Mutating a helical minibinder against human neurotrophin-4

This site on human neurotrophin-4 asks a binder to cover exposed aromatic side chains on a set of strands while also accommodating arginines and the polar backbone of nearby loops. The starting binder has 66 residues and meets this mixed surface with two helices. All structures and outcomes here are model predictions, plausible but untested by experiment.

Target sequence: GVSETAPASRRGELAVCDAVSGWVTDRRTAVDLRGREVEVLGEVPAAGGSPLRQYFFETRCKADNAEEGGPGAGGGGCRGVDRRHWVSECKAKQSYVRALTADAQGRVGWRWIRIDTACVCTLLSRTGRA

Starting binder: GEELFLELFERAFSHLFRQFLFQLEQAGGDGRAKRELLRKYIALMREQFRDIAEDFEENEDFFFSQ

Co-folded model of the target and the binder:
Amino acid sequence: GVSETAPASRRGELAVCDAVSGWVTDRRTAVDLRGREVEVLGEVPAAGGSPLRQYFFETRCKADNAEEGGPGAGGGGCRGVDRRHWVSECKAKQSYVRALTADAQGRVGWRWIRIDTACVCTLLSRTGRA
Amino acid sequence: GEELFLELFERAFSHLFRQFLFQLEQAGGDGRAKRELLRKYIALMREQFRDIAEDFEENEDFFFSQ
Repeated sequence: GVSETAPASRRGELAVCDAVSGWVTDRRTAVDLRGREVEVLGEVPAAGGSPLRQYFFETRCKADNAEEGGPGAGGGGCRGVDRRHWVSECKAKQSYVRALTADAQGRVGWRWIRIDTACVCTLLSRTGRA
Repeated sequence: GEELFLELFERAFSHLFRQFLFQLEQAGGDGRAKRELLRKYIALMREQFRDIAEDFEENEDFFFSQ
């Protein structure tokens, strides 16, 4: 079967937020730079016949089962943060990429769309969160 | 401002290059398939450069307002 054993060479290093990266091959809708919902096309026309598939490499926070597994998951606290002094949260960060899309009128064009590109730790001082 | 445009420009080409590398990996050791993919992605990069330049010219107010 497929092996997904955690690398042993990662001893002593822990990410403050757990992220999952992968190719998203079935994105059908997205939000463009102006906040409008657009349809994402599955293929891009290409010279020489066969089209290119439109894939997106995304990085998001690992699923929110952190309540039992401790900090690091999306929506949960950041690993290694002193909870007496800080409120922390692992949150998705989004960025824009250029994608072939269709607007509400069916007009096809390249547009900027938002995709998930990181899972980052945000901190708030507890003096601000009494 | 101009930082937003530069970031978007860089991301568009980084993303496109990453897609290219991914599809090259899927092609395995087939040299002809890899050469065809290269031609397609070079053409796509030219198209993207032109498109983004036109988009910038048409939407300067947006990019420089934020």

Each design mutates the reference, meaning the best binder so far.

The binder carrying Q23H shows a slight gain in predicted affinity over the start. In helix 1, Q23 hydrogen bonds to the backbone of target R53, which the histidine only grazes in this model. Binder I52 picks up a contact with target R98, but the local contacts don't explain the gain. Q23H is kept.

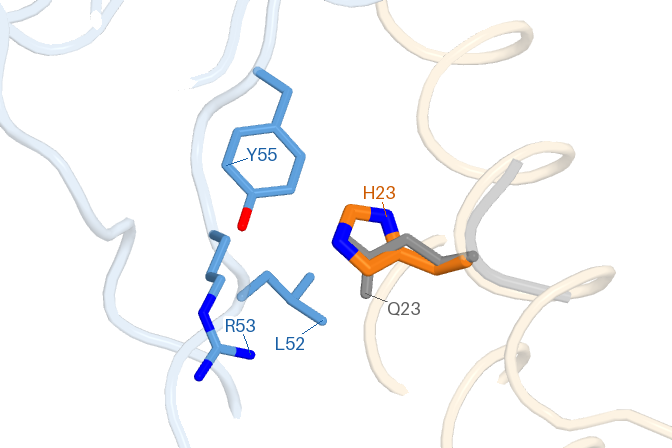
Q23H, with the old side chain in gray, the new one in orange, and target L52, R53 and Y55 in blue. Here and below, any dashes link polar atoms that lie close in one sampled model; a bond that most other predictions lack is treated as absent in the text.

Adding A33R and F63Y, both in helix 2, slightly improves modelled binding. Binder position 33 has no stable target contact either way. F63 rests against target L33, whereas the tyrosine, with its extra hydroxyl, hydrogen bonds to target W112. That bond may help, though this design cannot separate the two mutations. Both carry forward.

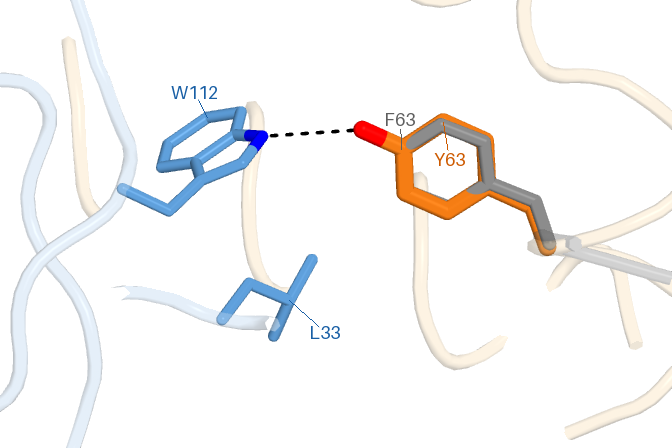
F63Y beside target L33 and W112.

The binder is next altered by K40Y and D51A, and its predicted grip loosens greatly. In helix 2, the tyrosine keeps the lysine's packing against target A46 and L52, but trades hydrogen bonds to target S50 for packing and a backbone bond at target P45. Alanine gives up D51's salt bridge to target R98 and its contact with target W110. Losing that polar partner for the arginine is a plausible cost. Neither mutation stays.

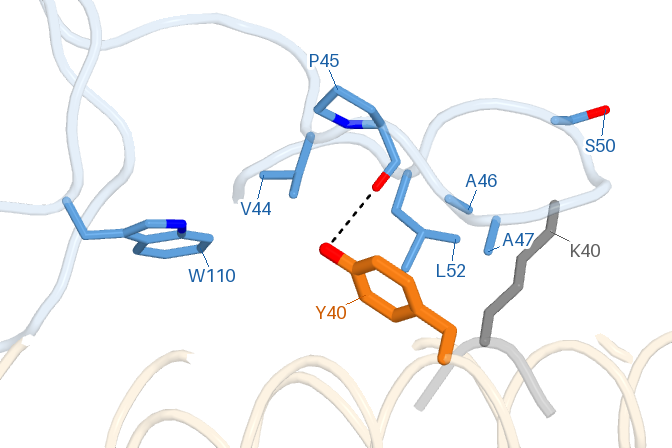
K40Y among target P45, A46, S50 and L52.

With D51N, the modelled complex seems about as tightly bound as the reference. Asparagine still lies against target W110 and replaces the salt bridge to target R98 with a hydrogen bond. This suggests that a neutral polar partner is enough here. The reference keeps D51.

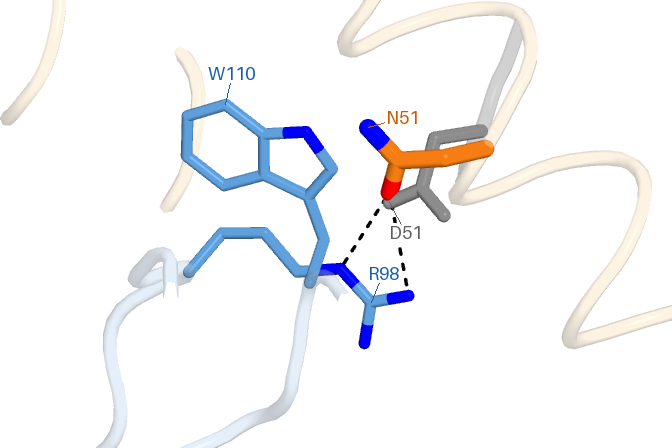
D51N next to target R98 and W110.

Compared with the reference, the binder carrying A12Q and N59Y loses predicted affinity. In helix 1, the small A12 sits against target W112, while glutamine reaches to target R98 and bonds to its backbone. In helix 2, tyrosine exchanges N59's hydrogen bond to target R34 for packing against target L33, Y96 and W112. Either larger side chain may disturb the fit, and both are dropped.

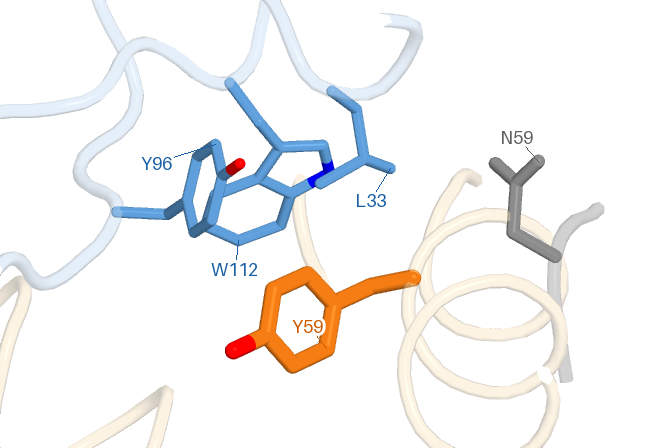
N59Y near target L33, Y96 and W112, with the old binder overlaid on the new pose.

The combination of H15I and L37W sharply reduces computed binding. H15 in helix 1 contacts target F56 and V97, and isoleucine retains only V97. In helix 2, tryptophan packs against target L52, which the leucine only brushed. Hydrogen bonds also disappear between binder K40 and target S50, and between binder H23 and the target R53 backbone, a bond present in the current reference. Either mutation could be responsible, and neither is kept.

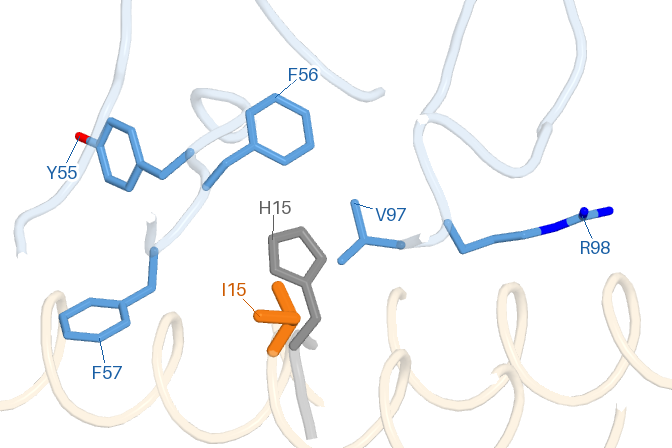
H15I facing target F56, V97 and their neighbours.

Changing the same histidine alone, with H15W, loosens the predicted grip. Tryptophan still contacts target F56 and V97, but binder E47 loses its hydrogen bond to target W110, and binder D55 its packing against target R98. The bigger ring may shift how the binder sits. H15 stays.

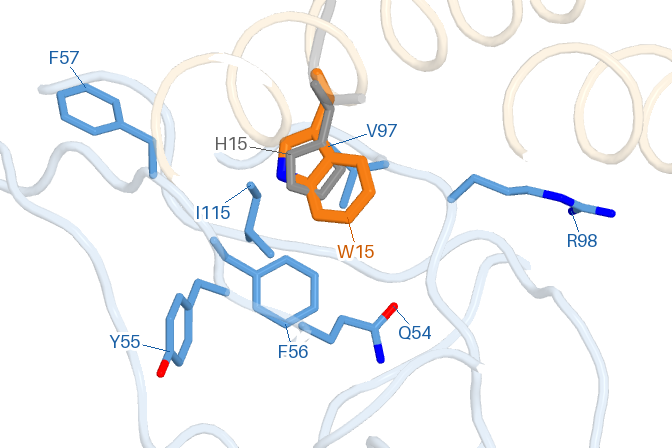
H15W with target Y55, F56, F57 and V97.

With F22L, the modelled complex seems more tightly bound. Leucine in helix 1 covers target W23 and Y55 just as phenylalanine does, while binder L44 loses contact with target W110. The contacts offer no clear reason for the gain, although a smaller hydrophobic side chain may settle more easily against the two rings. This becomes the reference.

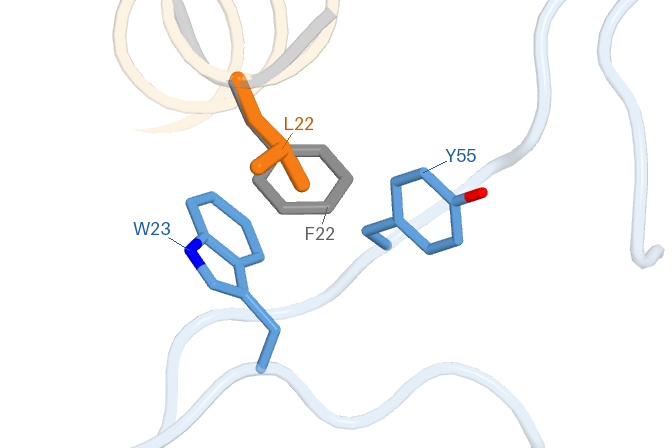
F22L against target W23 and Y55.

The binder carrying Q19T and I52L shows essentially no change in predicted affinity. In helix 1, the shorter threonine keeps contact with target W23 but loses glutamine's packing and backbone hydrogen bond at target Y55. In helix 2, leucine keeps target W112 and adds target R98. The effects may cancel, or both may be small. The reference stands.

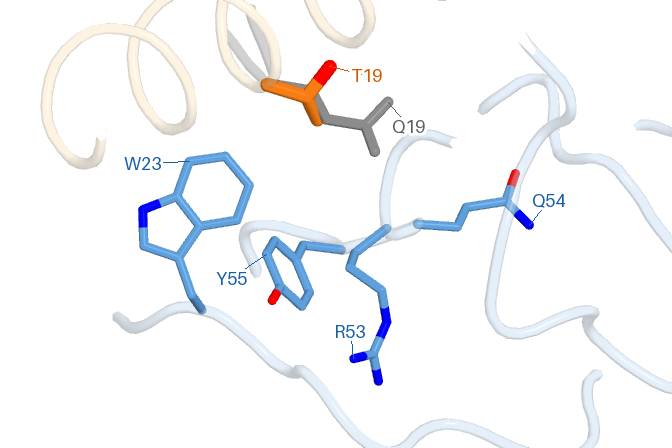
Q19T near target W23, R53, Q54 and Y55.

Introducing F9E and R18Y into helix 1 reduces expected binding. Binder position 9 only skims target W112 before and after. R18 spans target W23 and F57, whereas tyrosine reaches only W23. Arginine's long, flat-ended cation often suits aromatic surfaces, but the new charge at position 9 could also be costly. Both mutations are discarded.

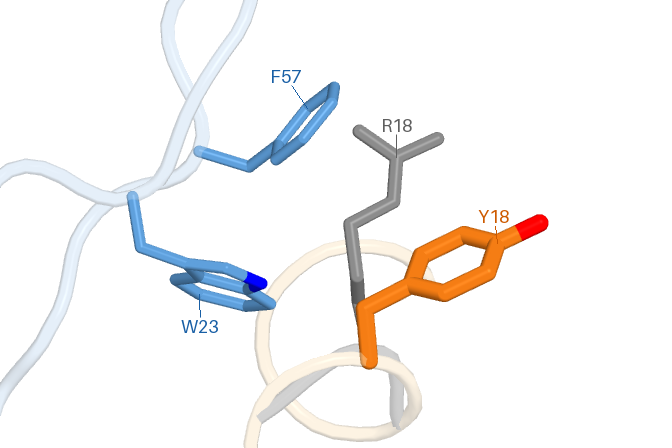
R18Y beside target W23 and F57.

When the binder is altered by F20K, its predicted hold becomes far weaker. Neither residue at this helix 1 position makes a lasting target contact, yet binder H23, K40 and Q48 lose interactions with target R53, S50 and R98, respectively. Perhaps phenylalanine supports the packing between the binder's helices, where a charge would be poorly tolerated. F20 remains.

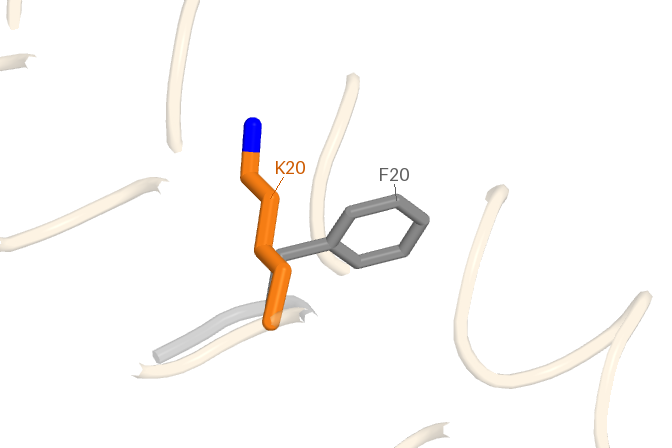
F20K, with no target residue close enough to draw.

With L22F and Y63F, which restore two starting residues, the modelled complex seems much more loosely bound. Binder position 22 still contacts target W23 and Y55, while position 63 gives up its hydrogen bond to target W112 and rests on target L33. The direction agrees with the earlier designs, though each reversal's share is unknown. L22 and Y63 stay.

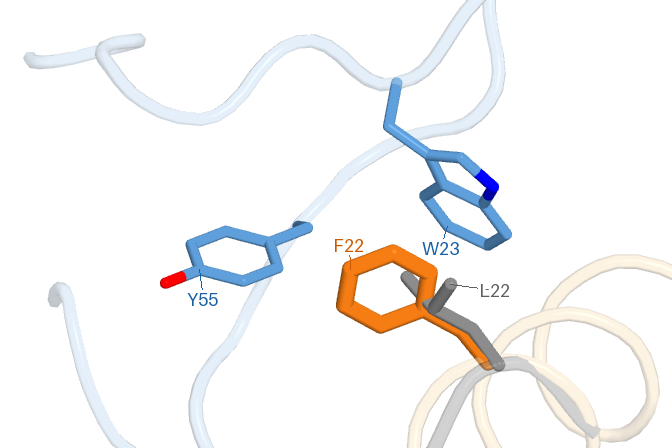
L22F against target W23 and Y55.

Relative to the reference, the binder carrying L38R and K40A in helix 2 gains predicted affinity. Position 38 has no persistent target contact in either form. Alanine loses the lysine's hydrogen bonds to target S50 and only grazes target A46, A47 and L52. Elsewhere, binder D55 trades a hydrogen bond to target W112 for a salt bridge to target R98, and binder L44 and Y63 gain packing against target W110 and L33, respectively. Less bulk beside the target loop may let the helix seat better, though L38R could contribute too. Both are kept.

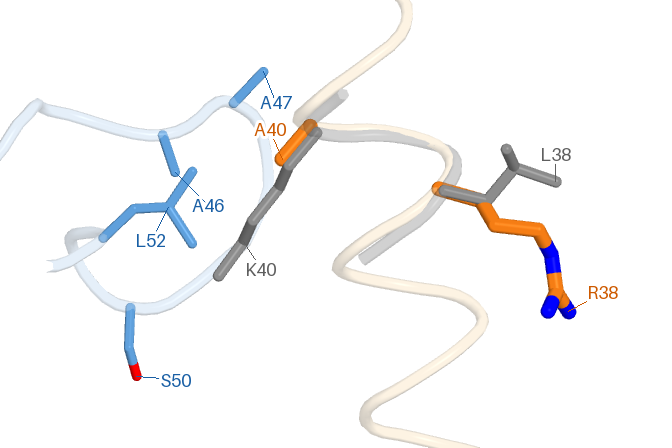
K40A and L38R, with target A46, A47, S50 and L52.

Q19M does essentially nothing to computed binding. Methionine contacts target Q54, replacing glutamine's packing against target W23 and Y55 and its bond to the Y55 backbone. Together with the threonine design, this suggests that the bond is dispensable. Q19 is retained.

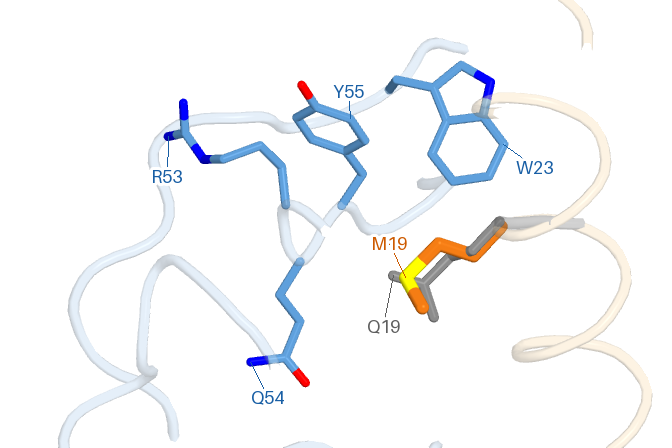
Q19M near target W23, R53, Q54 and Y55.

The best design overall carries F22L, Q23H, A33R, L38R, K40A and F63Y. It is predicted to bind far better than the start, with a confidently modelled interface.

Final binder: GEELFLELFERAFSHLFRQFLLHLEQAGGDGRRKRELRRAYIALMREQFRDIAEDFEENEDFYFSQ

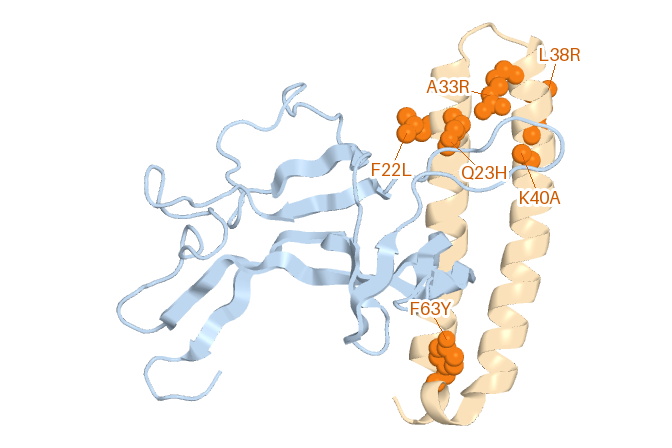
The final complex, with the target in pale blue, the binder in pale orange, and side chains that differ from the start as orange spheres.

On helix 1, the predictions favor covering the target's aromatics with side chains that fit without extra bulk. Binder L8 and A12 meet target W112, binder H15 meets target F56 and V97, and binder R18 spans target W23 and F57. Leucine is preferred to phenylalanine at binder position 22, against target W23 and Y55. Binder H23 bonds to the target R53 backbone, while position 19 appears tolerant.

On helix 2, they favor hydrophobic packing from binder Y41, L44 and I52 against target L52, W110 and W112, respectively, with acidic or polar partners for target R98 at binder positions 51 and 55. Binder E47, N59 and Y63 supply hydrogen bonds to target W110, R34 and W112, and a small residue at binder position 40 does well alongside R38. The predictions argue against tryptophan at binder position 15 and lysine at position 20. Less certainly, since these mutations came in pairs, they also discourage replacing R18, enlarging A12 or N59, and stripping the polar group from position 51 or 63.